# Nanobody substitutions against an Alcaligenaceae type III secretion protein

Target, a type III secretion protein from Alcaligenaceae (possibly a single domain): MSRQNLQTLLQRFGQMVGISGMALDDDGYCQLRLDGKLDISVEFIEDGEQAVFTARCGAFDDHNRARVLQQIADANFYWVGAGGGTLSTNSREGMVYLQFREPTAQMDQARLEKLLQALVMNAERWAGRLADPAPESSPAPAPDTAAPGGMVARWA

Starting nanobody, numbered sequentially like the target: QVQLQESGGGLVQAGGSLRLSCAASGRTSSSYAMAWFRQTPGKEREFVAAITALDDTLLYADSVKGRLTISRGNAKNTVSLQMNVLKPDDTAVYYCAARRGFDINNFKYWGQGTQVTVSS

Folding the sequences together gives this model.
Amino acid sequence: MSRQNLQTLLQRFGQMVGISGMALDDDGYCQLRLDGKLDISVEFIEDGEQAVFTARCGAFDDHNRARVLQQIADANFYWVGAGGGTLSTNSREGMVYLQFREPTAQMDQARLEKLLQALVMNAERWAGRLADPAPESSPAPAPDTAAPGGMVARWA
Amino acid sequence: QVQLQESGGGLVQAGGSLRLSCAASGRTSSSYAMAWFRQTPGKEREFVAAITALDDTLLYADSVKGRLTISRGNAKNTVSLQMNVLKPDDTAVYYCAARRGFDINNFKYWGQGTQVTVSS
């Protein structure tokens, strides 16, 4: 039931966004690549009947390891800097991943879309942060040019 | 659902070369990470090399960099480990492993292993 619910929701999402054949495979795994560069996955975990949403955010190396590890540890505090998810590394690969975990039994289409949107948005934010690992003496931003209202409402 | 079969192990003199191969049956593709591990008696299984899913990033343990090369076959259902300048410390049972997706620490499918013995 829970696996089939997730499968149905993924198929509907694929139809909505133009990805034909979006589904879980025999391993309970669905792999996606957005804009030719953002790798994400959805995996059904039988134990606990949960979905795990994973995005590959960006690489690090021995030069910036300590700084990156500190940044993701701070972001995980109360999960606020991770968009409610968890930031993790694979030091063997030197890659930062963002993950969300969600029970599937009562998941609906709106919830799936919100999870995927949050995953993509936060993964892109972290990809940008990782691409600029050492803003040593960055000048102050230019004087305020912020657009009123509308952009904040989209992100709130 | 994926079965892995290693081949190419054997006895070789120090400084020599050996090529291990791993054939996968079942559903494998570029979306599978594949790896080689090795184990000597009484020690934990040790990571040797991996090729990541999708982008085929090559990863190596520090102890084998520059001497061992992992590659994926044209049919994508094989992986090879070219082993050059072999040392007695490379003596071990070598295991092929695979997993769909990004995880390169918790492989799901394992081969039976092939013995590599490097003599002085």

Nothing here was made or tested in a laboratory; all structures and binding effects are predictions.

## Candidate 1: T52->H, R100->N, N105->H

In the starting nanobody, the first incumbent, T52 in CDR2 grazes target E93. In CDR3, R100 forms a salt bridge with target D25 and lies against Y29, while N105 hydrogen-bonds to target N90.

The candidate comes out far behind in the prediction, with no reliable binding pose. Removing a positive charge beside an aspartate is a plausible cost, though the three substitutions cannot be separated.

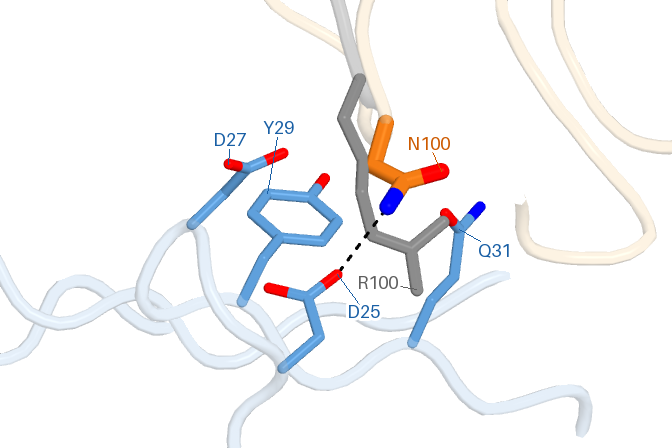
R100->N near target D25, D27, Y29 and Q31, with the old side chain gray, the new one orange and target residues blue. The close-ups each come from a single predicted structure, whose polar contacts are dashed; a bond that most other predictions lack is treated as absent in the text.

## Candidate 2: T52->I, L54->S, D55->L

All three sit in CDR2. T52 brushes target E93, L54 rests on target Q31 and D39, and D55 pairs with target R56.

The prediction puts this candidate behind and cannot place it confidently. Leucine cannot replace the aspartate's salt bridge, and serine offers less packing surface; either may matter.

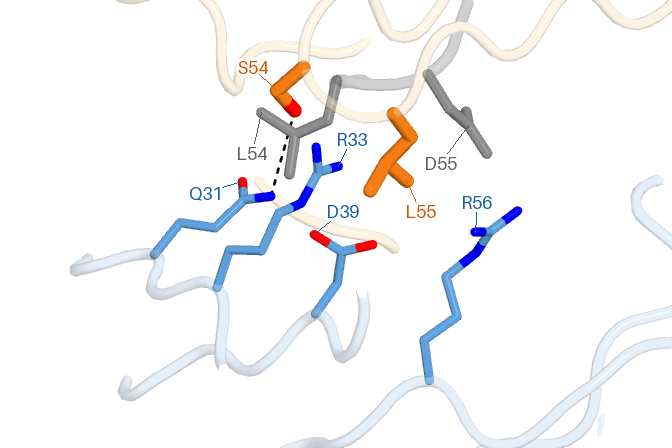
D55->L and L54->S beside target Q31, R33, D39 and R56.

## Candidate 3: D55->N, F102->Y, I104->F, N105->D

D55 holds the salt bridge to target R56. In CDR3, F102 nestles against target D39, T54, R56 and Y97, I104 meets target N90 and R92, and N105 bonds to that same N90.

Again the incumbent stays ahead in the prediction. The candidate's pose is uncertain, so lost charge at 55 and added bulk at 102 and 104 are only suspects.

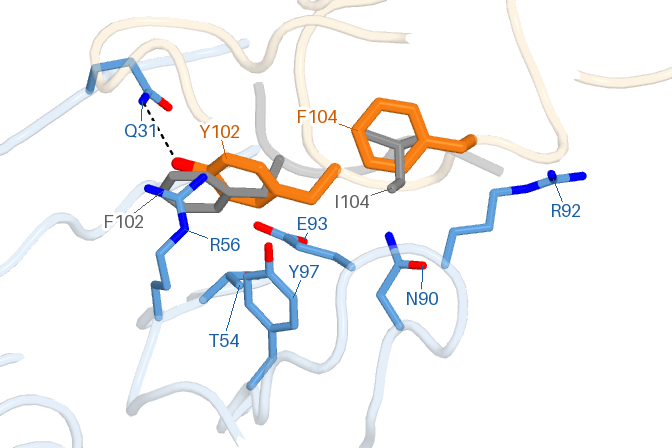
F102->Y and I104->F among target Q31, T54, R56, N90, R92, E93 and Y97.

## Candidate 4: L54->F, G101->L, F102->V, Y109->S

L54 contacts target Q31 and D39. In CDR3, G101 skims target Y29, F102 covers the patch around target T54 and Y97, and Y109 hydrogen-bonds to target D27.

This set falls far behind in the prediction, without a credible pose. Two interface aromatics shrink while positions 54 and 101 grow, which could leave both gaps and crowding.

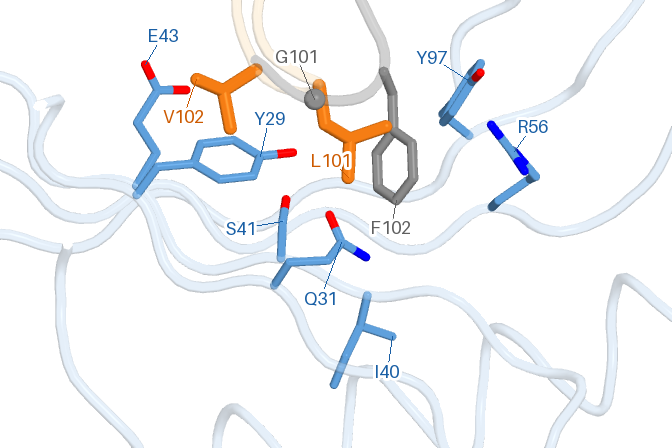
F102->V and G101->L, overlaid on the earlier pose, near target Y29, Q31, I40, S41, E43, R56 and Y97.

## Candidate 5: R27->K, R99->H, R100->N, I104->A

R27 in CDR1 and R99 and R100 in CDR3 form salt bridges with target D26, E43 and D25, respectively. I104 leans on target N90 and R92.

The prediction leaves the candidate far behind, and no dependable complex emerges. Lysine keeps its charge, but asparagine is neutral and histidine mostly so, probably a poorer match for this acidic surface.

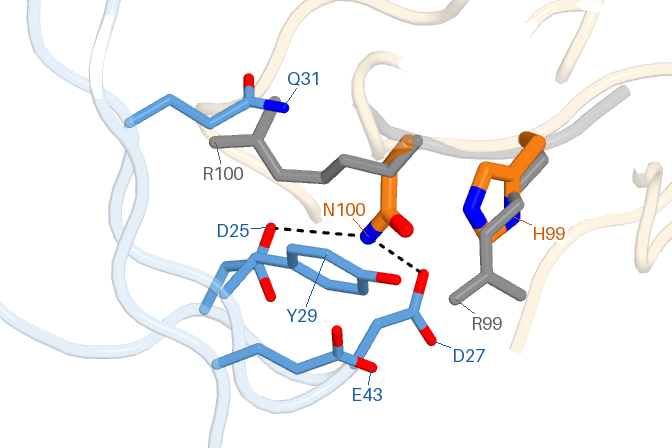
R100->N and R99->H near target D25, D27, Y29, Q31 and E43.

## Candidate 6: L54->I, N105->V, Y109->W

L54 lies against target Q31 and D39, while N105 and Y109 hydrogen-bond to target N90 and D27, respectively.

Candidate and incumbent come out about level in the prediction, so the starting design stays. I54 retains target Q31, V105 only brushes target N90 and R92, and W109 rests against target D27 without the hydrogen bond. That aspartate loses its salt bridge to nanobody K108 but gains one to R27, plus contact with R100. These gains may offset the losses.

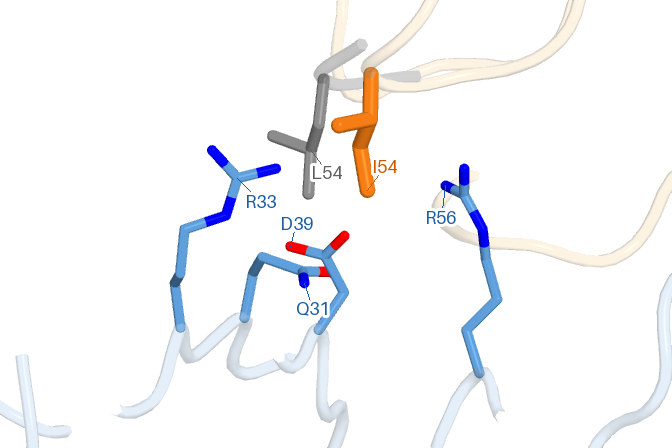
L54->I beside target Q31, R33, D39 and R56.

## Candidate 7: A33->N, L54->A, N105->D

A33 in CDR1 has no stable target contact. L54 touches target Q31 and D39, and N105 hydrogen-bonds to target N90.

This candidate comes out ahead in the prediction and becomes the incumbent, carrying all three substitutions forward. D105 keeps the bond to target N90, adds one to S91 and forms a salt bridge with R92. A54 now touches target R56, while N33 makes no lasting contact. Elsewhere, nanobody S30 bonds to target D25, F102 reaches target S41, and R100 shifts its packing from target D25 to D27 while keeping its salt bridge.

The new charge pair is an appealing explanation, but it is not isolated, and D105 did not rescue candidate 3.

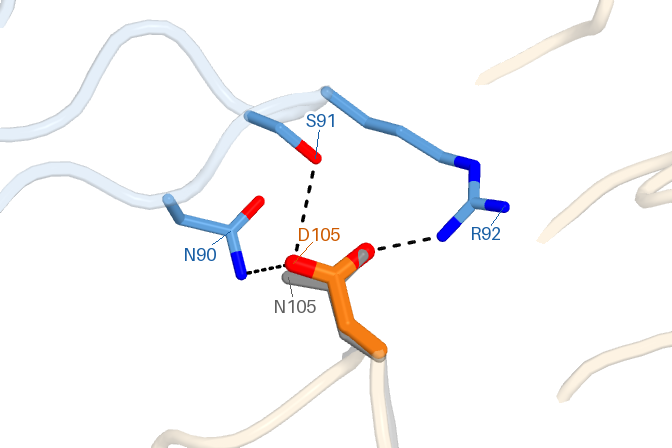
N105->D beside target N90, S91 and R92.

## Candidate 8: R27->L, F102->L, I104->V

R27 pairs with target D26. F102 now spans target Q31, D39, I40, S41, T54, R56 and Y97, and I104 touches target N90 and E93.

In the prediction, the candidate drops behind. L27 has no steady contact, V104 keeps only target E93, and L102 loses target Q31 and R56 despite a backbone hydrogen bond to Y97. The bond from nanobody S30 to target D25 also disappears. The smaller aliphatic side chains seem to cover less of the target, and the lost salt bridge may add to the cost.

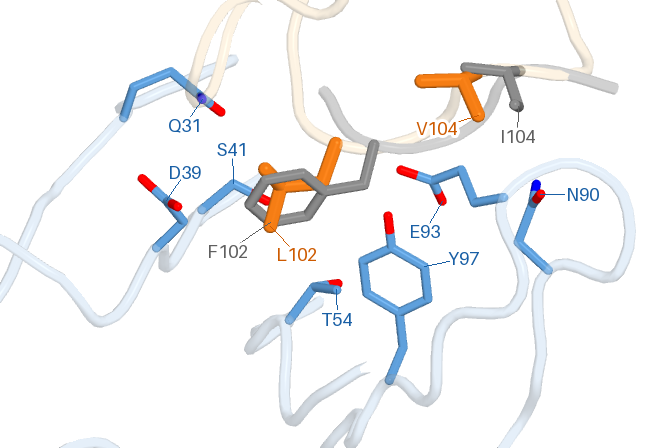
F102->L and I104->V among target Q31, D39, S41, T54, N90, E93 and Y97.

## Candidate 9: Y32->H, R100->W, G101->V, Y109->H

Y32 in CDR1 and Y109 both hydrogen-bond to target D27. R100 pairs with target D25 and lies along D27 and Y29, while G101 grazes target Y29 and Q31.

The incumbent remains far ahead in the prediction, and the candidate finds no trustworthy pose. Removing both tyrosine hydroxyls and the arginine's charge probably undermines the hold on the target's acidic loop.

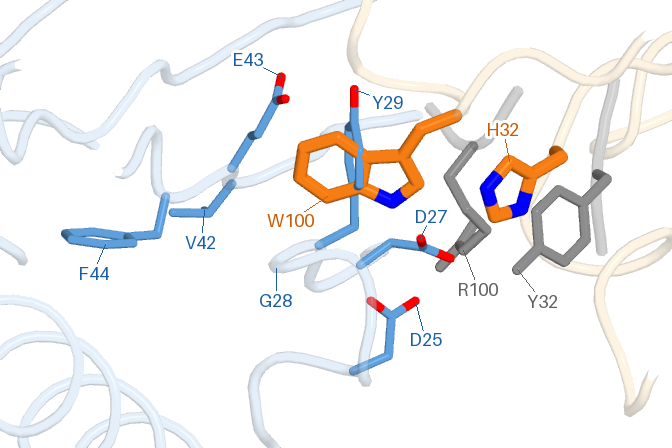
R100->W and Y32->H, overlaid on the earlier pose, near target D25, D27, G28, Y29, V42, E43 and F44.

## Candidate 10: Y32->T, G101->T, D105->Q

Y32 bonds to target D27, G101 lightly touches target Y29 and Q31, and D105 engages target N90, S91 and R92.

The result is far behind in the prediction. T32 loses steady contact, and Q105 merely rests on target N90, without hydrogen bonds or a salt bridge. T101 sits against target Y29, which nanobody R100 leaves while gaining a salt bridge to target D27. Nanobody S30 loses its bond to target D25. Shedding polar contacts on two separate target loops likely outweighs the gains.

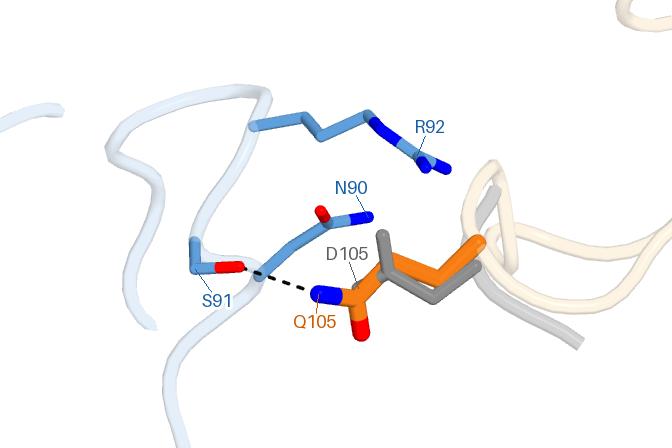
D105->Q beside target N90, S91 and R92.

## Candidate 11: G101->I, F102->H, I104->F

Within CDR3, G101 skims target Y29 and Q31, F102 covers the target strands around S41, T54 and Y97, and I104 touches target N90 and E93.

These substitutions land far behind in the prediction, with the binding mode unresolved. Histidine is smaller and more polar than phenylalanine, and its enlarged neighbors may distort the loop.

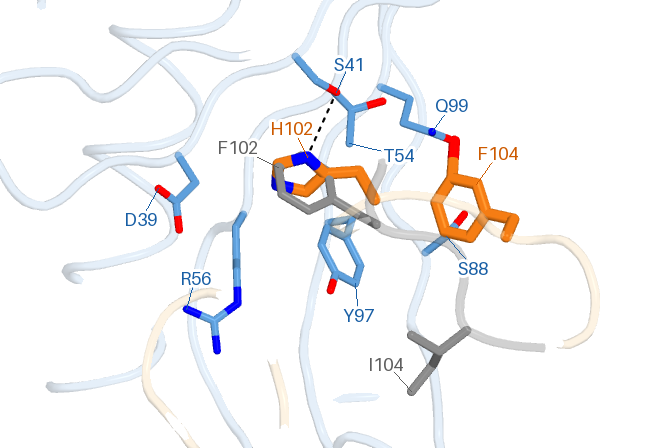
F102->H and I104->F among target D39, S41, T54, R56, S88, Y97 and Q99.

## Candidate 12: S31->R, T52->V, A54->I, L58->P

S31 in CDR1 and L58 in CDR2 have no steady target contact. T52 grazes target E93, and A54 touches target R56.

The candidate moves ahead in the prediction and takes over as incumbent with all four substitutions. I54 lies against target Q31 and D39, as the original leucine did, and V52 brushes target R56 and E93. R31 and P58 make no lasting contact.

The contacts explain little of the gain, especially since I54 also appeared in candidate 6, which only drew level. Proline might stiffen CDR2, and arginine might add long-range attraction to the acidic target.

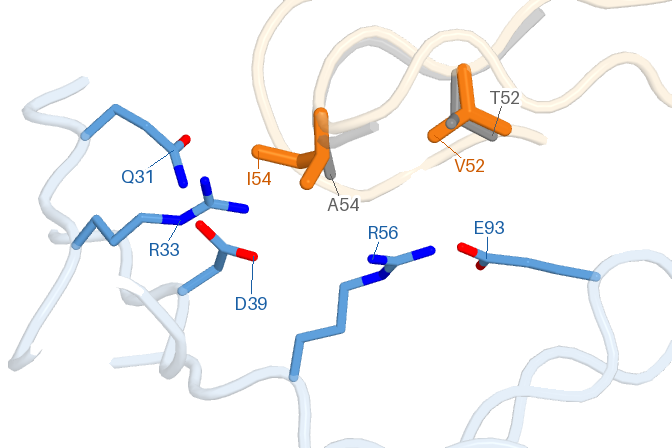
A54->I and T52->V near target Q31, R33, D39, R56 and E93.

## Candidate 13: I54->F, T57->Y, R99->G

I54 rests on target Q31 and D39, and T57 in CDR2 has no stable contact. R99 by now only grazes target Y29 and E43.

The prediction places this candidate far behind, lacking a convincing pose. Phenylalanine may be too bulky at 54, as possibly in candidate 4, or glycine may loosen CDR3.

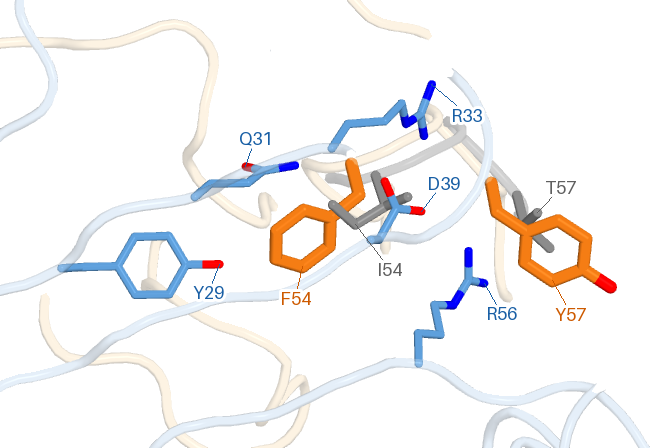
I54->F and T57->Y near target Y29, Q31, R33, D39 and R56.

## Candidate 14: V52->A, D55->L, G101->T, I104->M

V52 brushes target R56 and E93, D55 pairs with that R56, G101 skims target Y29 and Q31, and I104 touches target N90.

This combination trails far behind in the prediction and has no settled pose. Every candidate replacing D55 or G101 has lost, suggesting that the salt bridge and the glycine's compactness matter, though neither was changed alone.

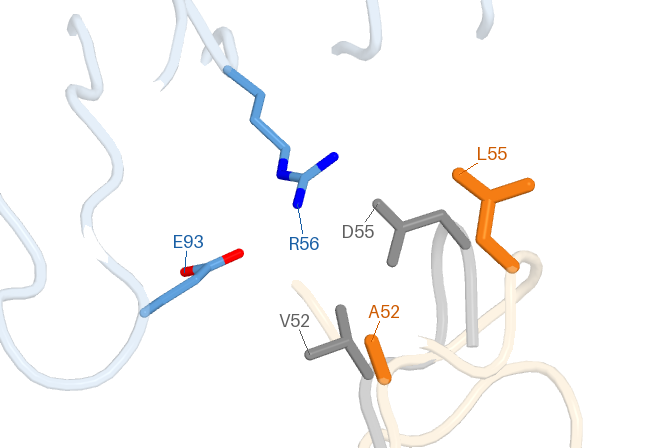
D55->L and V52->A, overlaid on the earlier pose, near target R56 and E93.

## Candidate 15: R27->L, Y32->P, L59->R, R100->N

R27 pairs with target D26, Y32 bonds to target D27, and L59 in CDR2 lies against target E93. R100 pairs with target D25, touches D27 and makes a backbone hydrogen bond with Y29.

The candidate comes out far behind in the prediction, its placement uncertain. Stripping partners from the target's run of aspartates is the likeliest cause, and proline may also bend CDR1.

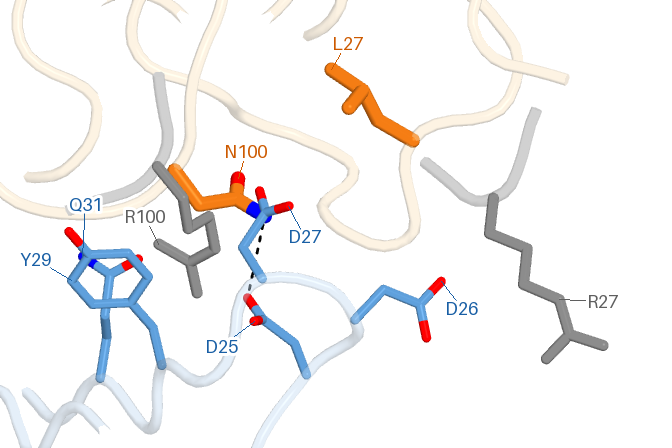
R100->N and R27->L near target D25, D26, D27, Y29 and Q31.

## The final design

Candidate 12 is the best overall, far ahead of the start in the prediction, with a moderately confident interface. Its net substitutions are S31->R, A33->N, T52->V, L54->I, L58->P and N105->D.

Final sequence: QVQLQESGGGLVQAGGSLRLSCAASGRTSSRYNMAWFRQTPGKEREFVAAIVAIDDTPLYADSVKGRLTISRGNAKNTVSLQMNVLKPDDTAVYYCAARRGFDIDNFKYWGQGTQVTVSS

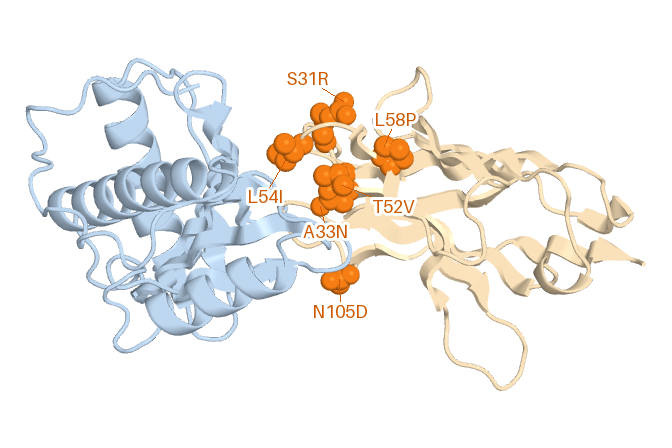
The final complex, with the target pale blue, the nanobody pale orange and side chains that differ from the start as orange spheres.

## What this target wants

The predictions favor positive charges and hydrogen-bond donors facing the target's acidic loop. Nanobody R100 and S30 meet target D25, R27 and Q1 meet target D26, and Y32, K108 and Y109 meet target D27.

On the target's strands, they favor phenylalanine at nanobody position 102, a small glycine at 101 and an aliphatic side chain at 54. Aspartates at nanobody 55 and 105 complement target R56 and R92. Hydrophobic F47, L59 and I104 on the nanobody rest against target R92, E93 and N90, respectively.

The predictions argue against neutralizing R27, R100 or D55, replacing Y32 or F102, enlarging G101, or putting phenylalanine at 54 or 104. Because substitutions always came in groups, each single-position preference remains an inference.